# Nanobody mutations against an Eggerthellaceae cystatin domain-containing protein

The target is a cystatin domain-containing protein from Eggerthellaceae.

Target sequence: MLGTWEIAKMKKSSLPEKVASGFSEATKNLKGAKYRPVLYCGKQIVAGTNHMIICKQTLSDREGTEHVVAMMLHQPLPKQGKKWEIVSITPIV

Starting nanobody, numbered sequentially rather than by an antibody scheme: QLQLVESGGGLVQAGGSMRLSCAASRNTTYVYRGWHRQAPGKQRELVAKIQFSRTYYADSVKGRFTISRDNTKNTVYLQMNSLKVEDTAVYYCAAQLVEDLRSYWGQGTQVTVSS

Predicted complex (target, then binder):
């Protein structure tokens, strides 16, 4: 079942509390880069919930190269017993 | 930066099976790893990919092809069953690293399905 995107107000840069926790869990073991959430963009109700988050990406290279990316993060239904997971990372700049 | 080495292609009879392999030179986090194919005179098309923890298949191969990975060998596989003549193409493995914005491609391996 494909749901409509609900766009966040985007008046603040903080993530909703559960999204912040899920973001930390989903990103803690990534190799090659670190991600800092910058803007919570909205959510889409599916089987679970997809969240769209603009992030600053910092590469693990010597220069600390930075990019801006869009991350889609999936919050599973409680009954699935699954962890929060990254669905996609899309480069912006 | 990233080298992808394909193996396993060749000639097979319709109805047969074949497994393609793609070894990657770096043990890192990937946005995706997958397979595309290009038949003569046609555009390159996605066959299957693993994007993070999700798998995606072209409709034409669902139920017949299976993508899998072995992280200990840093290798992705495409198991192709019930092959049809229309599966004849050059198959390319592809990958995108978390740490850059480029897609990397293997050299391609020919798969030919004869009737």
């Amino acid at each position: 079942m494909l749901g409509t995107w609900e766009i966040a107000k985007m008046k603040k840069s903080s993530l909703p509390e559960k999204v912040a926790s899920g973001f930390s869990e989903a990103t803690k073991n990534l190799k090659g880069a670190k991600y800092r959430p910058v803007l919570y963009c909205g959510k889409q109700i599916v089987a679970g919930t997809n969240h769209m988050i603009i992030c600053k990406q910092t590469l693990s290279d010597r220069e600390g190269t930075e990019h801006v990316v869009a991350m889609m993060l999936h919050q599973p239904l409680p009954k699935q017993g699954k962890k929060w997971e990254i669905v996609s990372i899309t480069p912006i700049v | 930066q990233l080298q992808l080495v394909e193996s396993g292609g060749g000639l097979v009879q319709a109805g047969g099976s074949m497994r393609l392999s793609c070894a990657a030179s770096r043990n890192t986090t990937y946005v995706y790893r997958g397979w595309h194919r290009q038949a003569p005179g046609k555009q390159r098309e996605l066959v299957a990919k693993i994007q993070f923890s999700r798998t995606y298949y072209a409709d034409s191969v669902k139920g017949r092809f299976t993508i899998s990975r072995d992280n200990t060998k840093n290798t992705v596989y495409l198991q192709m069953n019930s092959l049809k003549v229309e599966d004849t193409a050059v198959y390319y493995c592809a990958a995108q690293l978390v740490e850059d914005l480029r897609s990397y491609w293997g050299q391609g391996t020919q798969v030919t399905v004869s009737s």

All structures and binding effects described here are computed, and none has been measured.

## Contacts across the three CDRs

Bearing the Asn27Glu/Val98Tyr substitutions, the binder is predicted to bind far less strongly than its parent, the starting design. In the parent, Asn27 of CDR1 only grazes target Lys31, while Val98 of CDR3 rests against target Tyr35 and hydrogen-bonds through its backbone to target Gln57. The variant cannot be placed reliably on the target. Tyrosine may be too bulky for the valine's site, but this trial does not separate the two mutations.

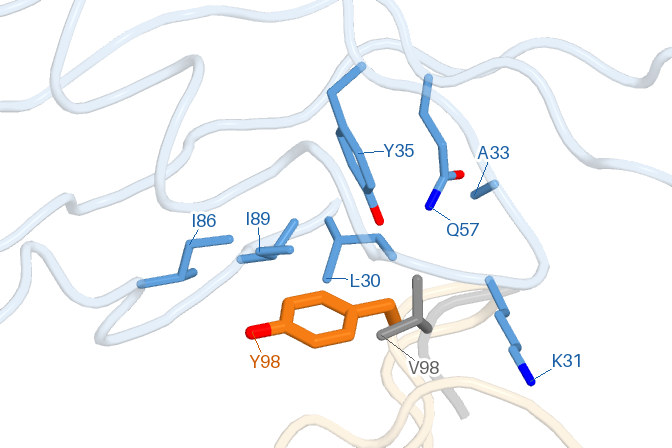
Val98Tyr, with the old side chain in gray and the new one in orange, near target Tyr35, Gln57 and Ile89 in blue. Each close-up shows one of several predicted models, with close polar atoms joined by dashes; the text counts only contacts that most of the models share.

The Asn27Pro mutation compromises predicted affinity. Asn27 has only its glancing contact with target Lys31 to lose, so the contacts do little to explain this, and the variant's binding mode is uncertain. Proline lacks an amide hydrogen and restricts the backbone, which might alter the shape of CDR1.

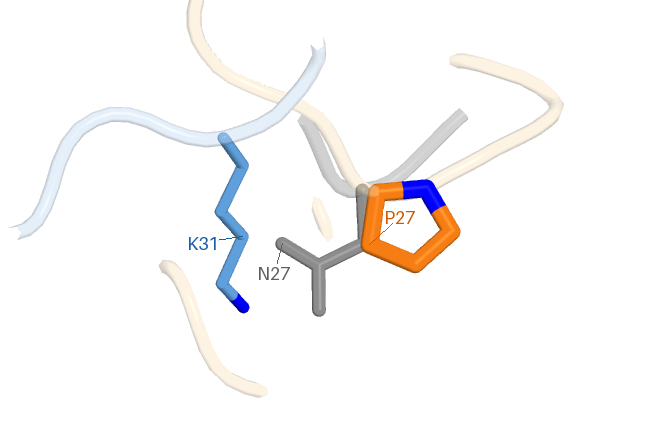
Asn27Pro beside target Lys31.

Thr29Ser/Arg54Glu, compared with the parent, produces much looser modelled binding. Binder Thr29 lies against target Lys31 and hydrogen-bonds to its backbone. In CDR2, Arg54 forms a salt bridge with target Glu85, hydrogen-bonds to target His74 and leans on target Val87. No dependable pose emerges for the variant. Placing a carboxylate opposite Glu85 is the likelier problem, although losing the threonine methyl group could also matter.

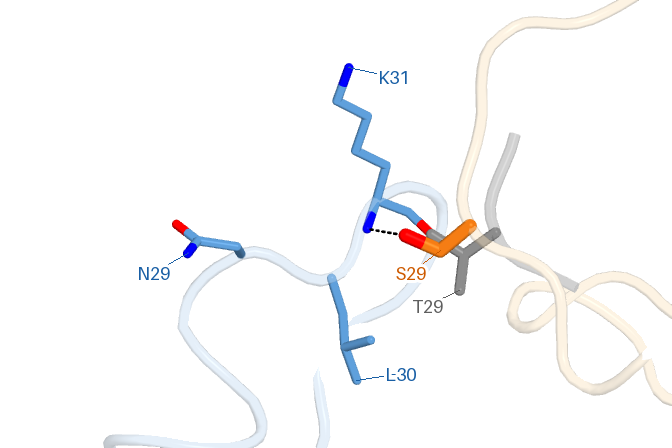
Thr29Ser near target Asn29, Leu30 and Lys31.

With Phe52Val/Ser53Arg, the binder is expected to hold the target far less strongly. The parent's Phe52, in CDR2, spreads its ring along the target strand from Ile86 to Ile89, and its neighbor Ser53 hydrogen-bonds to target Glu85. Valine would cover less of that strand, and arginine, despite a charge that complements Glu85, may be too long to replace serine. The variant's placement is too uncertain to distinguish these possibilities.

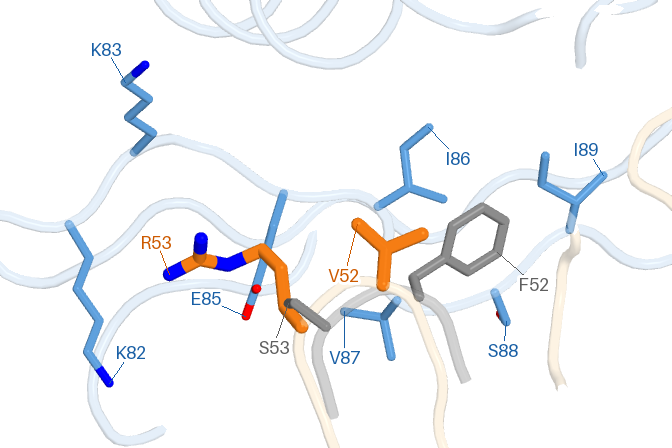
Phe52Val/Ser53Arg laid onto the parent's pose, alongside target residues Glu85 to Ile89.

The Tyr56Thr/Val98Leu mutations lower computed affinity. Tyr56 in CDR2 just brushes target Val87, while binder Val98 contacts target Tyr35 and Gln57. The variant has no well-defined pose from which to read new contacts. Either change could be responsible, since a tyrosine that contributes little directly may still support its own loop.

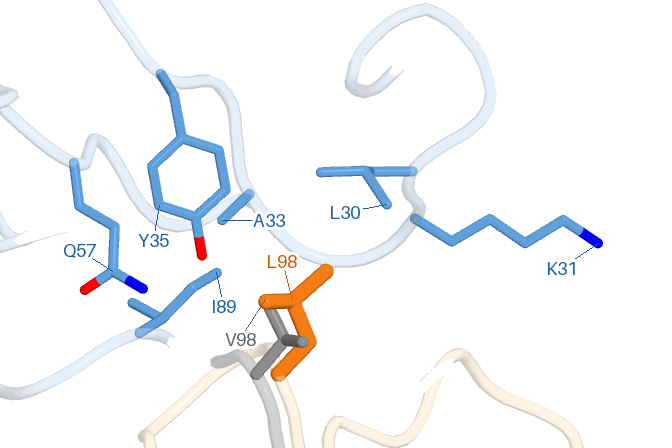
Val98Leu among target Leu30, Tyr35, Gln57 and Ile89.

Arg54Asn, set against the parent, gives looser predicted binding. Arginine offers a positive tip to target Glu85, a hydrogen bond to target His74 and a long side chain to lie against target Val87. Asparagine is neutral and much shorter, so it probably cannot span these partners, though the model does not settle where this variant sits.

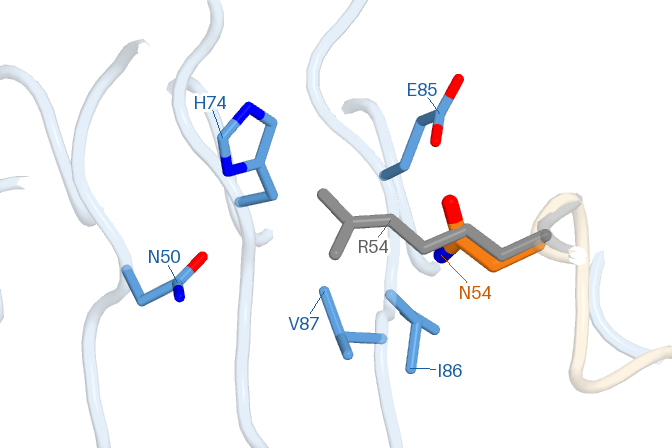
Arg54Asn near target His74, Glu85 and Val87.

Carrying Thr29Asp/Leu101Phe, the binder is predicted to bind more strongly. Its Asp29 keeps the threonine's contacts with target Lys31, and now also touches target Leu30 and hydrogen-bonds to the backbone of target Gly32. A short carboxylate is well suited to accepting hydrogen bonds from a loop's backbone amides. In CDR3, Leu101 reaches only target Pro91, whereas Phe101 covers target Val69, Ile89 and Pro91, a nonpolar patch that suits an aromatic ring.

Nearby, binder Val98 loses contact with target Tyr35, and binder Glu99 shifts from target Gly32 to Leu59. Both mutations add plausible interactions, so neither can take the credit alone. The double mutant becomes the parent.

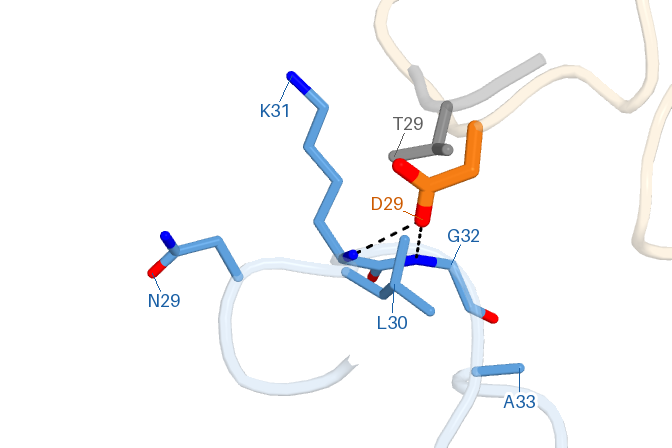
Thr29Asp beside target Leu30, Lys31 and Gly32.

## Around target Gln57 and Ile89

The Val98Leu mutation boosts predicted affinity. In this parent, Val98 contributes only its backbone hydrogen bond to target Gln57. Leucine keeps that bond and reaches target Ile89, probably extending the nonpolar contact that binder Phe101 makes there. The gain comes even though binder Asp29 loses its hydrogen bond to target Gly32, and binder Arg54 its bond to target His74.

The earlier loss with Tyr56Thr/Val98Leu may therefore reflect Tyr56Thr, or leucine may help only once Thr29Asp/Leu101Phe is present. Val98Leu joins those mutations in the parent.

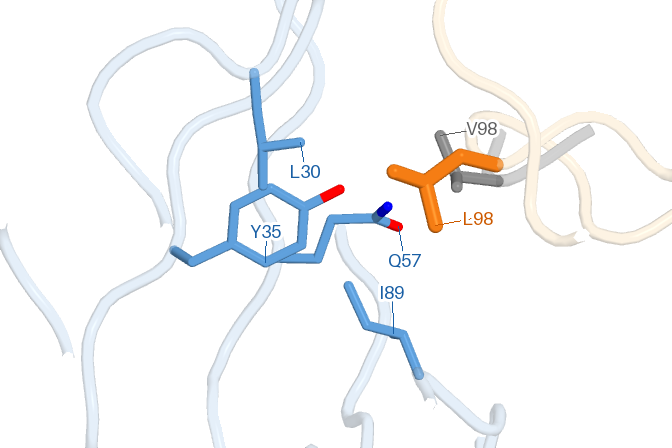
Val98Leu with target Leu30, Tyr35, Gln57 and Ile89.

Val31Pro in the binder produces far looser computed binding than the parent shows. Val31, in CDR1, is only at the edge of contact with target Ile89, and proline makes no consistent contact at all. The larger changes lie elsewhere: binder Gln51 loses its hydrogen bond to the backbone of target Val87, and binder Leu98 comes off Ile89, although binder Asp29 regains its bond to target Gly32. This suggests that a backbone constraint in CDR1 disturbs how the other loops meet the target.

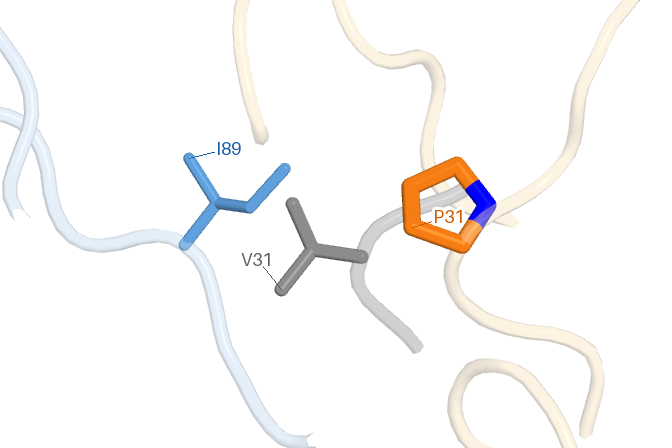
Val31Pro beside target Ile89.

Bearing Leu98Tyr, the binder is expected to bind much less strongly. The parent's leucine touches target Ile89 while its backbone bonds to target Gln57, but the tyrosine variant finds no convincing pose. A long, rigid ring probably cannot fit with the backbone in that position. The result also makes tyrosine a reasonable suspect in the earlier Asn27Glu/Val98Tyr trial.

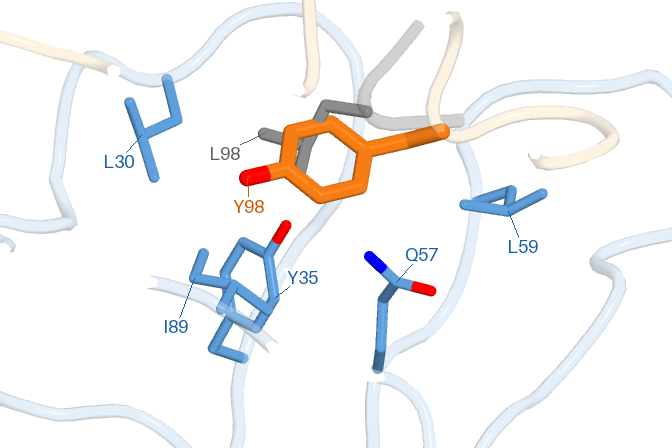
Leu98Tyr among target Tyr35, Gln57, Leu59 and Ile89.

The Phe101Tyr mutation severely compromises modelled affinity. In the current parent, Phe101 lies against target Gln57, Val69, Ile89 and Pro91. Tyrosine stays on Gln57 and Pro91 and adds a hydrogen bond to Gln57, but gives up Val69 and Ile89. Binder Leu98 also loses its backbone bond to Gln57, while binder Arg54 recovers its bond to target His74. Accommodating the hydroxyl seems to draw the ring off the nonpolar patch, at a cost the new hydrogen bonds do not repay.

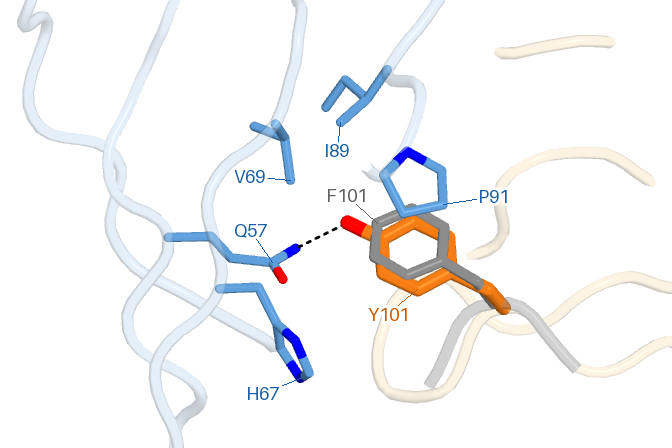
Phe101Tyr with target Gln57, Val69, Ile89 and Pro91.

## CDR2 and CDR3 along the target's strands

Phe52Tyr/Phe101Ala, compared with the parent, yields much looser predicted binding. The parent's Phe52 covers target Ile86, Ser88 and Ile89, and its Phe101 covers the patch around target Val69 and Pro91. The variant's contacts cannot be assigned reliably. Alanine removes an entire ring, which could be enough to explain the loss, so the effect of a hydroxyl at binder position 52 remains unknown.

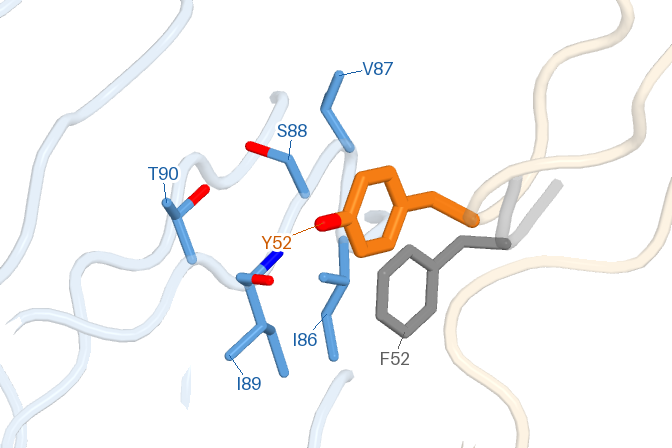
Phe52Tyr laid onto the parent's pose, beside target Ile86, Ser88 and Ile89.

With the Arg54Ala substitution, the binder is computed to bind far less strongly. The salt bridge to target Glu85 and the contact with target Val87 both disappear, and alanine makes no lasting contact in their place. No other contacts change, so the loss appears local. Together with Arg54Asn, this argues that the site needs arginine's charge, its reach, or both.

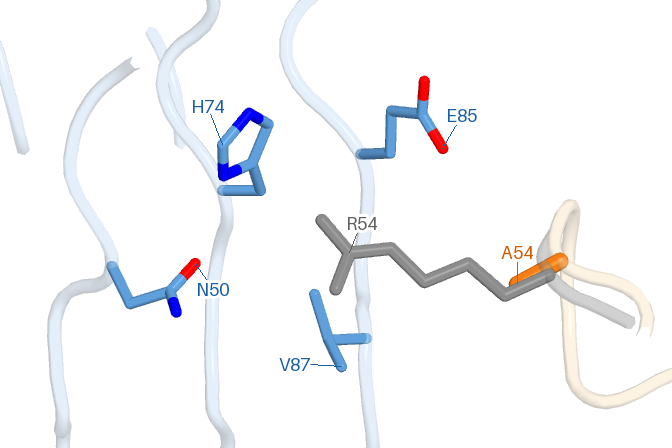
Arg54Ala near target His74, Glu85 and Val87.

The Phe52Glu/Leu98Ile mutations sharply reduce predicted affinity, and leave the binding geometry unresolved. Glutamate would put a charge where the phenyl ring meets target Ile86 and Ile89, not far from the target's acidic Glu85. Isoleucine branches closer to the backbone than leucine, which might disturb the contact with Ile89 or the bond to target Gln57. Either mutation could contribute.

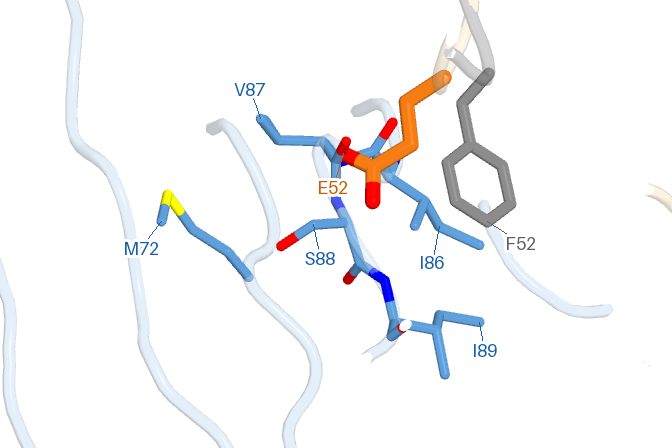
Phe52Glu laid onto the parent's pose, near target Met72 and Ile86 to Ile89.

Phe101Met, relative to the parent, produces far looser modelled binding. Like tyrosine, methionine keeps contact with target Gln57 and Pro91 but misses target Val69 and Ile89. Binder Leu98 trades Ile89 for target Leu30 and loses its backbone bond to Gln57. Binder Asn27 also loses the hydrogen bond it makes to target Lys31 in this parent, while binder Arg54 regains target His74. Being hydrophobic is apparently not enough at position 101, where the flat shape of the phenyl ring seems to matter too.

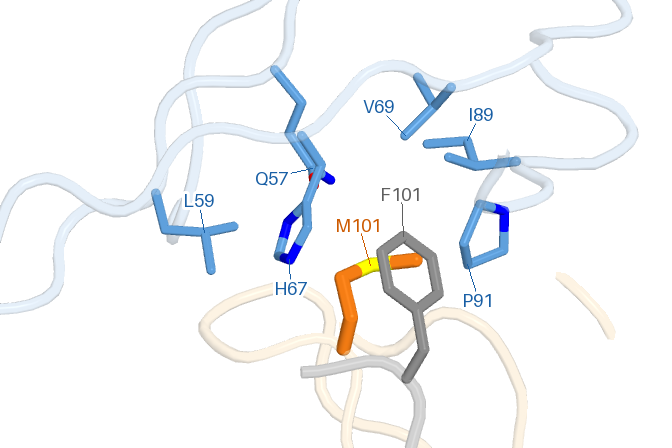
Phe101Met with target Gln57, Val69, Ile89 and Pro91.

Carrying Phe52Trp/Leu98His, the binder is predicted to bind much less strongly. Both parent residues touch target Ile89, and the variant has no trustworthy pose. Tryptophan may be too large for the phenylalanine's place on the strand, while histidine brings a polar ring to a site occupied by an aliphatic chain. Their effects cannot be separated here.

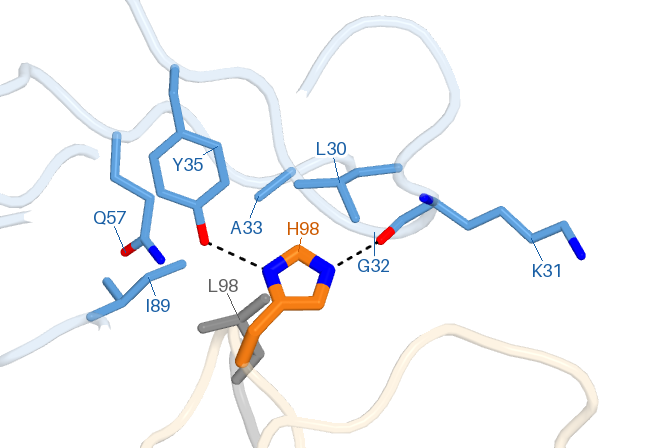
Leu98His among target Leu30, Tyr35, Gln57 and Ile89.

The Leu98Phe mutation greatly weakens expected affinity. Leucine's contacts with target Gln57 and Ile89 give way to a complex that cannot be modelled with confidence. Because phenylalanine fares poorly just as tyrosine does, ring bulk or shape is a likelier obstacle at this position than the hydroxyl.

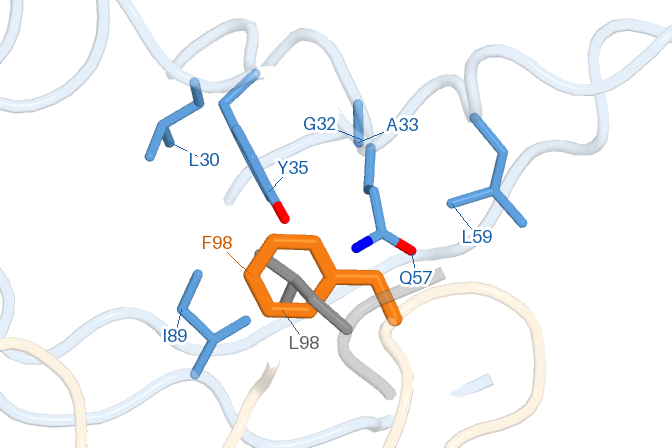
Leu98Phe among target Tyr35, Gln57, Leu59 and Ile89.

## The whole interface

The best design of the run is Thr29Asp/Val98Leu/Leu101Phe. It is predicted to bind far better than the starting nanobody, with moderate confidence in the modelled interface.

Final sequence: QLQLVESGGGLVQAGGSMRLSCAASRNTDYVYRGWHRQAPGKQRELVAKIQFSRTYYADSVKGRFTISRDNTKNTVYLQMNSLKVEDTAVYYCAAQLLEDFRSYWGQGTQVTVSS

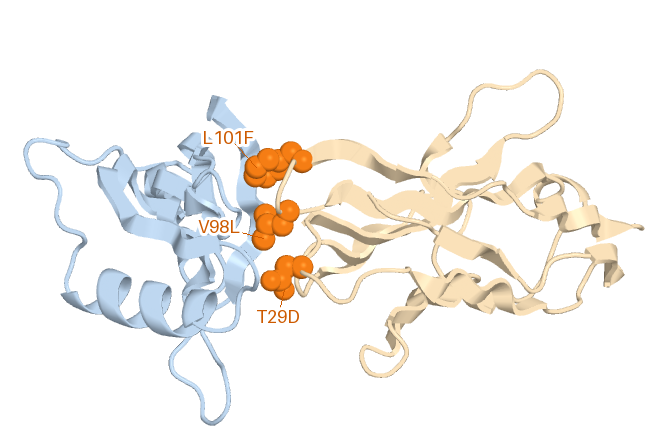
The final complex, with the target in pale blue, the binder in pale orange and the Thr29Asp/Val98Leu/Leu101Phe side chains as orange spheres.

The predictions favor a binder that gathers nonpolar side chains around target Ile89. In CDR3, that means phenylalanine at 101, also covering target Val69 and Pro91, and leucine at 98, with its backbone bonded to target Gln57. In CDR2, they favor keeping Arg54 paired with target Glu85. Binder Phe52 lies along the same strand, flanked by hydrogen bonds from Gln51 to the backbone of target Val87 and from Ser53 to target Glu85, although its apparent importance rests on its contacts and on double mutants. In CDR1, the small polar Asn27 and Asp29 engage the target loop at Lys31, with aspartate tested only alongside Leu101Phe.

The predictions disfavor aromatic rings at binder position 98, tyrosine or methionine at 101, short neutral residues and probably acidic ones at 54, and proline at 27 or 31. They favor preserving the close nonpolar fit at target Val69 and Ile89 over gaining a hydrogen bond at its expense.